The starting design was a 93-residue minibinder directed at an MmcB-like DNA repair protein.

Target: MKTNLTKEIEKSIILTSKATGPGVYGCLEVTLGEGYGHERVDYMTMDCKGFFRCYEIKTSKSDFKSKAKKSFVGDFNYFVFDAKTYEQVKTEIDMKYYGVGIYIYNGKECVLVKKPIKKNLHLYDKTELMYCMVRSLSRYTLNILKEK

Starting binder: GDDDDDTEEDEAEAEAYVKLLKRLGMLEASGKSEEEIKRLYRRMKRADREDGDDDDDDGKSEAEKELWRLLLDFAAQFFGQHAKILSSAANNN

This is the structural model for those sequences.
């Protein structure tokens, strides 16, 4: 169940990633795996150069510390925090999540405060991620049509 | 021998990649045969082991570029089909 803050952050990161413009494709709630996958990326993009970016949105300390799997499977991977949550967890991030970038939502936009370290995904991995995005986009499109 | 550059691991990886494309429905959409895909994959793996003396643009072999092009062609076909579906729905207003 999504909060209003989470929805605000989703809208903001979509704009920040430039997925509304040419050359970038974005999808919320990308399900990984072959239908047995319970893991889901909160927001994923693919650009025309074949780079995949995964974003995990955290809006509370309990959300950040939960056992839910954080699916950092892209070429570049990010946390997206509101400012309050970031202040509560910032000392812990560098110890546990080396190489993960950080965006902070300031109430209007997402600002990059730490650059991620690039993972060099193999072609096999990129092929699977593209399929997962296509499958999730198809589901989203069909849901829109059912709503009229 | 010189033809030993292709390892058993490369052959297994190429077979696994073809199986992936088949499972995802991408092999038939590609218009390429299984053997052509395996050959491209093995060329990519060979090129990854060989360090070229001429500094190329970003280290991607021509085989890898062709495999990536196949993936982009699949995405373009999928999005084209979705555009047709959405256009038909919009015209019913």

All structures and binding outcomes here were computed, and none was measured in an experiment.

The binder sat mainly against a helical stretch of the target. From its first two helices, Y17, L20, L24 and M26 covered the target surface between L123 and Y131, with Y17 hydrogen-bonding to target T127 and R23 forming a salt bridge with target E34. Its fourth helix ran alongside, from W68 near target K49 and F52 to L86 against target T141 and L145.

## Design 1: L20->P + L71->Q

With L20->P + L71->Q, predicted binding was essentially unchanged, and the starting design remained the current lead. Binder position 20 lost target Y124, while Q71 only grazed the target where leucine had rested against T127 and M130. The binder shifted, and new contacts from its E13 and L21 may have offset these losses.

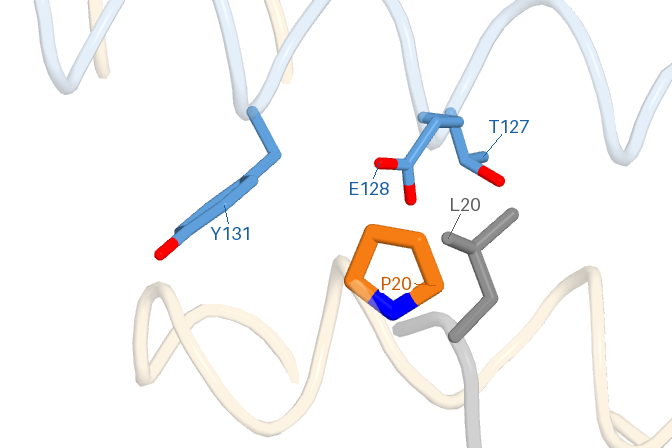
L20->P near target T127, E128 and Y131, with the old binder overlaid on the new pose, the old side chain gray, the new one orange and target residues blue. These views use one predicted model apiece and draw its polar contacts as dashes; the text counts only contacts that most of the models share.

## Design 2: L24->F

L24->F performed about as well as the current lead in silico and was not kept. Leucine in the binder's first helix had reached only target Y131, whereas the ring also met T127 and E128. Wider contact alone brought no clear benefit.

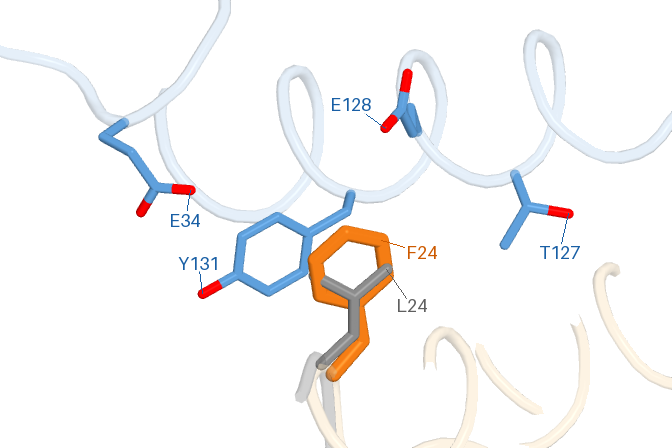
L24->F beside target E34, T127, E128 and Y131.

## Design 3: F78->Q

F78->Q was predicted to bind better and became the current lead. Glutamine kept the contact with target V134 but gave up S138. Farther along the fourth helix, binder I85 gained target L145, and L86 gained Y140 and I144. Removing the bulky ring may have let the helix end settle closer.

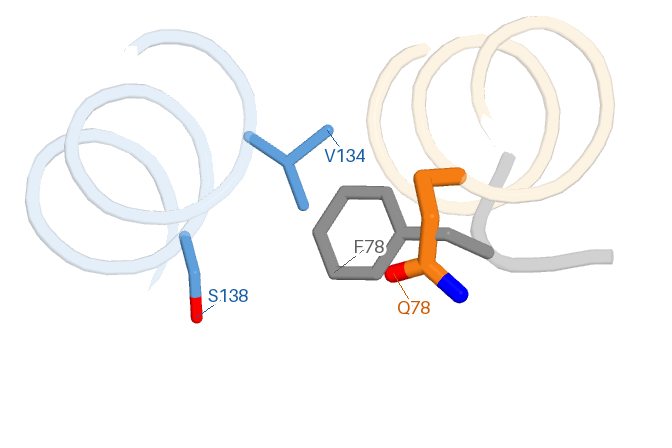
F78->Q with target V134 and S138.

## Design 4: Y17->F + Q81->P

Y17->F + Q81->P underperformed the current lead by a wide margin in silico. F17 kept the same target neighbors but lacked the hydroxyl that bonded to T127. Binder position 81 had no lasting target contact before or after, yet proline can distort a helix, and nearby L86 lost target T141 and I144. Either mutation could have been responsible.

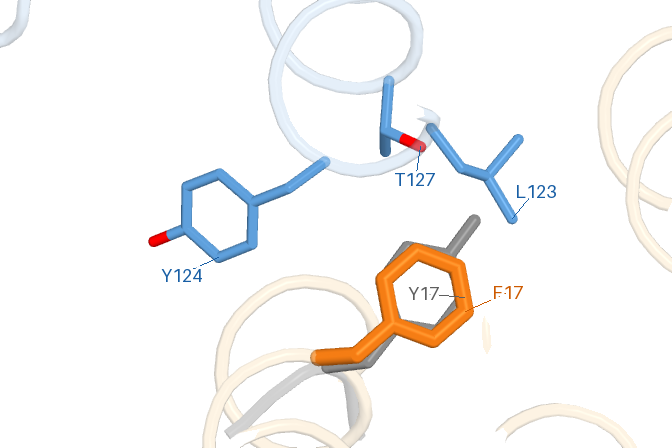
Y17->F among target L123, Y124 and T127.

## Design 5: Q78->F + A89->S

The pair Q78->F + A89->S was predicted to bind worse and was dropped. Binder position 78 touched target V134 either way. S89 met target L145, but the backbone hydrogen bond from A89 to target K148 disappeared, as did binder I85's contact with target T141. The two mutations' effects could not be separated here.

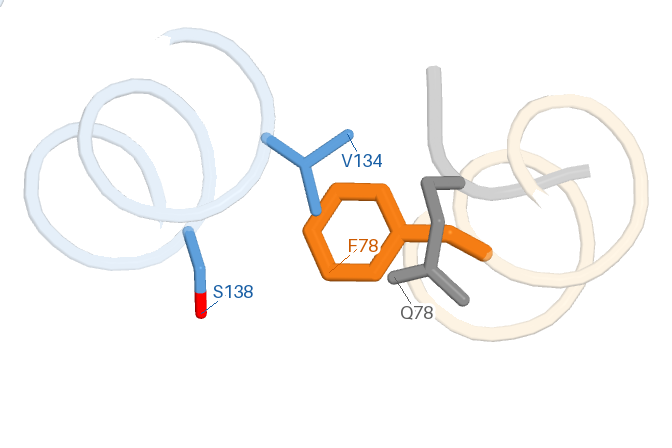
Q78->F near target V134 and S138.

## Design 6: L24->F + D48->E

L24->F + D48->E outperformed the current lead in silico, and both mutations were carried forward. F24 again spread across target T127, E128 and Y131. In the third helix, the longer E48 just reached target H122, where aspartate had made no lasting contact. L24->F alone had been neutral, which hints at a role for E48, but that comparison predated Q78.

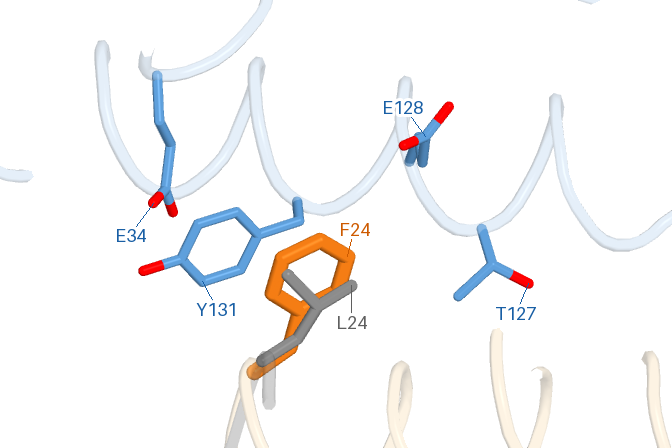
L24->F with target E34, T127, E128 and Y131.

## Design 7: L20->M + L71->R

For L20->M + L71->R, predicted binding was far worse, and neither was kept. M20 retained target Y124 and T127 but lost E128. R71 took over leucine's contacts with target T127 and M130, placing a charge in a largely nonpolar patch. That may have unsettled the fourth helix, where binder L67, W68 and L72 each lost a contact.

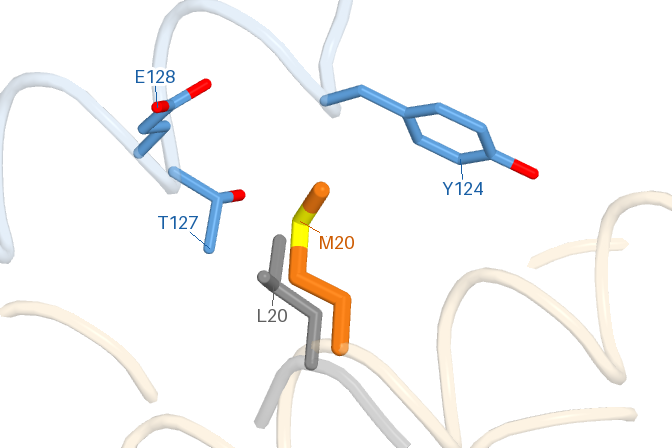
L20->M beside target Y124, T127 and E128.

## Design 8: W68->F + L72->I

W68->F + L72->I left predicted binding about level, so the current lead stood. Tryptophan had lain against target M46, K49, G50 and K126 and hydrogen-bonded to the C48 backbone. Phenylalanine, lacking that donor, met only L123 and K126, while I72 preserved leucine's contact with target C48. Gains elsewhere along the helix may have compensated.

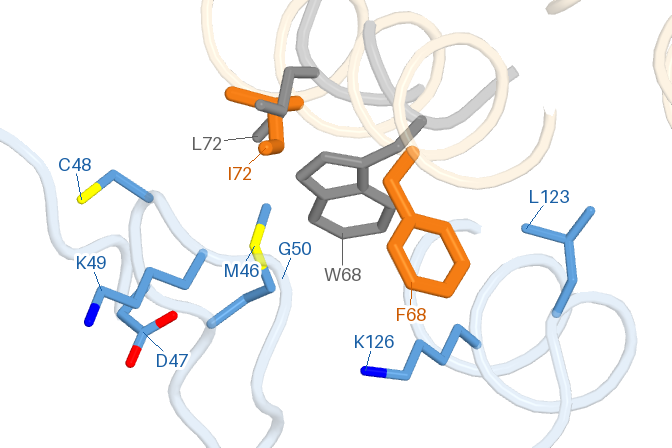
W68->F + L72->I with target M46, D47, C48, K49, G50, L123 and K126.

## Design 9: F79->W

F79->W made no appreciable difference in silico and was set aside. The larger ring kept target Y25, M133 and L137 and added V134. This hydrophobic patch apparently accommodated either aromatic residue.

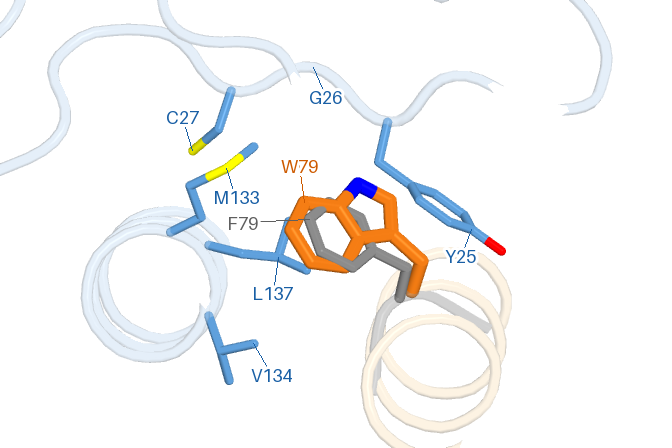
F79->W near target Y25, G26, C27, M133, V134 and L137.

## Design 10: Q78->F

On its own, Q78->F was predicted to bind far worse, so glutamine stayed. The ring added target S138 to V134, but binder L72, H82 and I85 lost target C48, L137 and T141, respectively. As design 3 had suggested, bulk here seemed to cost contacts along the rest of the helix.

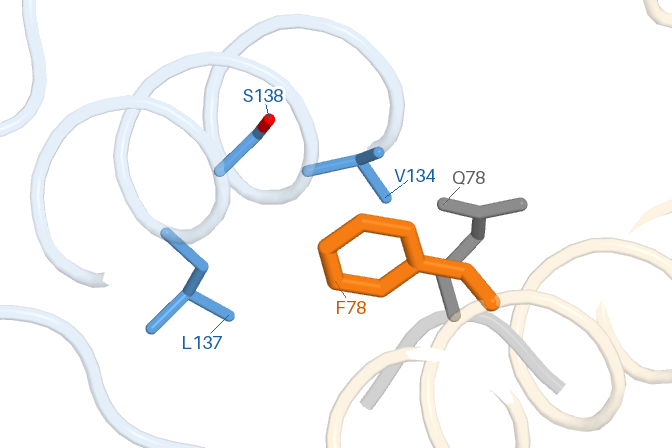
Q78->F with target V134, L137 and S138.

## Design 11: F24->W

F24->W underperformed in silico and was discarded. Tryptophan touched only target Y131, giving up phenylalanine's contacts with T127 and E128. Leucine had managed with Y131 alone, so the penalty may instead have reflected an awkward fit of the larger ring.

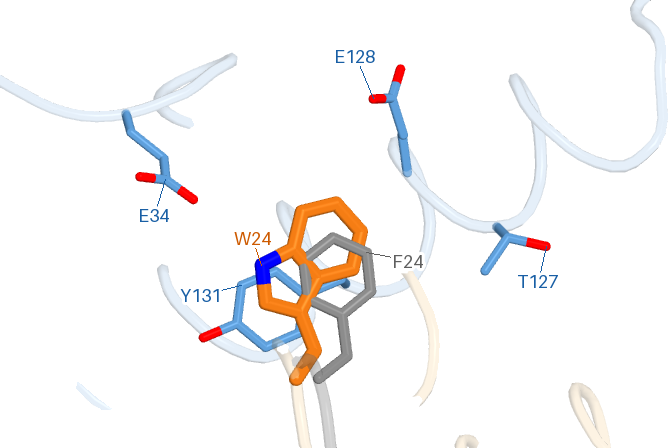
F24->W beside target E34, T127, E128 and Y131.

## Design 12: M44->V + F74->L

M44->V + F74->L was predicted to bind much worse than the current lead. V44 still met target L123, but L74 lost phenylalanine's light contact with target M130 and V134. Binder H82 also lost target L137 and its hydrogen bond to T141. Shrinking both side chains may have disturbed the binder's own core, though the contacts did not establish a cause.

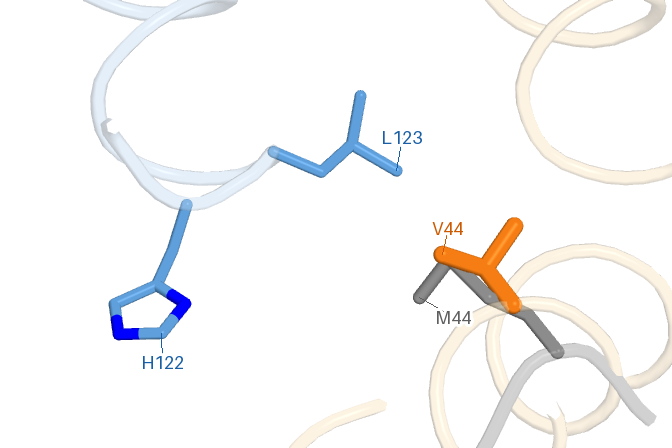
M44->V near target H122 and L123.

## Design 13: L20->M + A76->R

L20->M + A76->R outperformed the current lead in silico and replaced it. M20 kept all of leucine's target neighbors, and R76, like alanine, only brushed target Y25. Binder L71 and H82 gained target L123 and T141, respectively, while W68 lost K126. These modest changes did not reveal which mutation helped, but methionine's presence here pointed to R71 as the likelier problem in design 7.

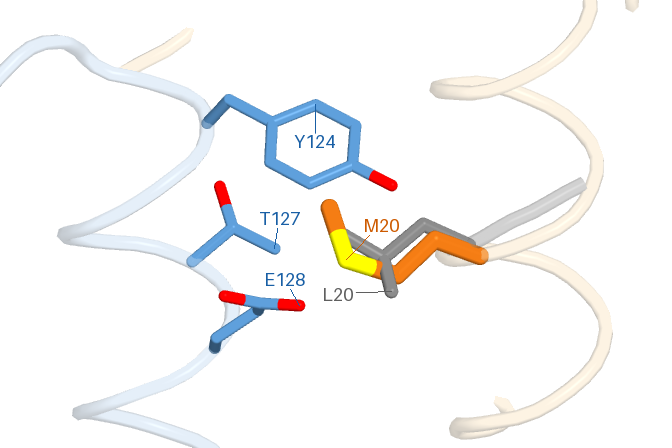
L20->M with target Y124, T127 and E128.

## Design 14: F74->Y

With F74->Y, predicted binding held steady, and the current lead was retained. Both rings merely skimmed target M130 and V134, and the added hydroxyl found no target partner.

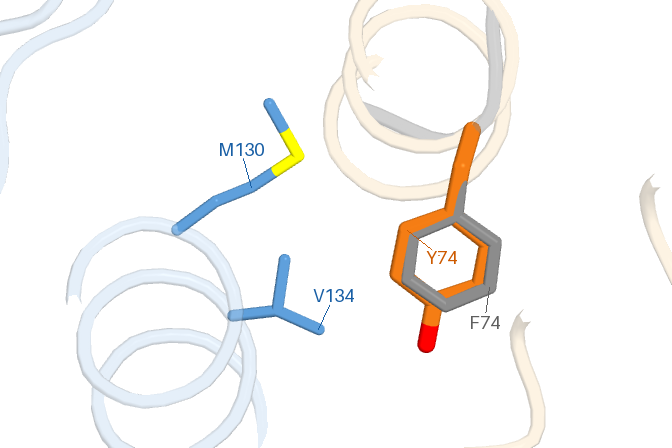
F74->Y near target M130 and V134.

## Design 15: F24->K + K60->Y

F24->K + K60->Y was predicted to bind worse and was not adopted. K24 still touched target Y131 and formed salt bridges with E34 and E128, but nearby binder M26 lost target M130 and Y131. In a binder loop, Y60 removed a positive charge close to target K126 but sacrificed a hydrogen bond to the K49 backbone. Better charge pairing apparently did not make up for these losses.

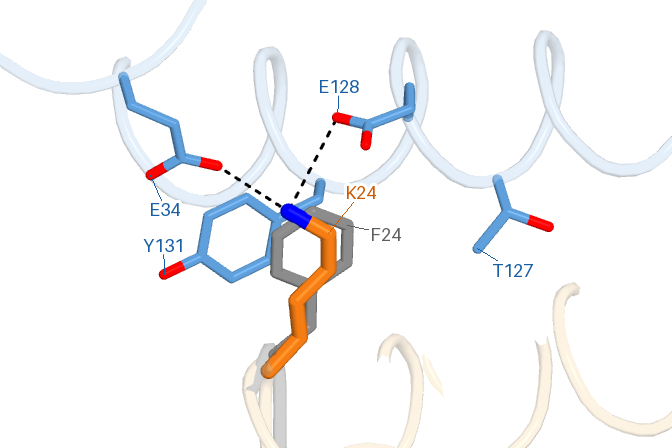
F24->K among target E34, T127, E128 and Y131.

## What the predictions favor

Design 13 was the best overall, carrying L20->M + L24->F + D48->E + A76->R + F78->Q. It was predicted to bind far better than the starting design, with a confidently modelled interface.

Final binder: GDDDDDTEEDEAEAEAYVKMLKRFGMLEASGKSEEEIKRLYRRMKRAEREDGDDDDDDGKSEAEKELWRLLLDFARQQFGQHAKILSSAANNN

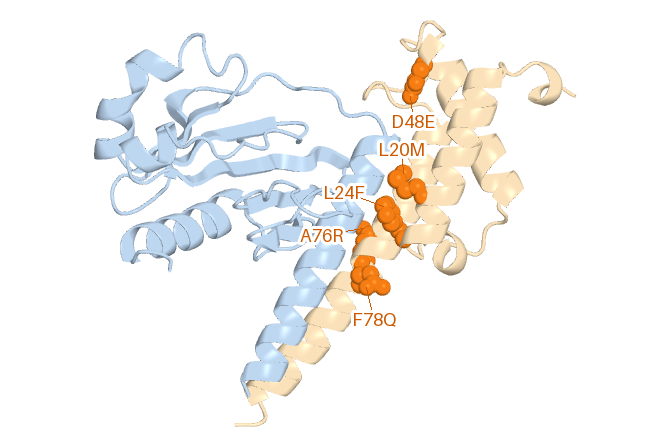
The final complex, with the target pale blue, the binder pale orange and side chains that differ from the start as orange spheres.

The predictions favored largely nonpolar coverage of the target helix from L123 to L145. Binder Y17, M20, F24, M26 and L71 covered the first part, an aromatic residue at 79 lay against target Y25, M133 and L137, and I85 and L86 held the far end. W68 rested against the target's region from M46 to F52, although phenylalanine was tolerated alongside I72. Polar links ran from binder Y17, R23, E48 and H82 to target T127, E34, H122 and T141, respectively.

The clearest preferences were for glutamine over phenylalanine at binder position 78 and phenylalanine over tryptophan at 24. On weaker evidence from paired mutations, the predictions argued against arginine at 71, against removing the Y17 hydroxyl together with placing proline at 81, against shrinking both 44 and 74, and against combining K24 with Y60. Larger side chains often added local contacts without improving predicted binding.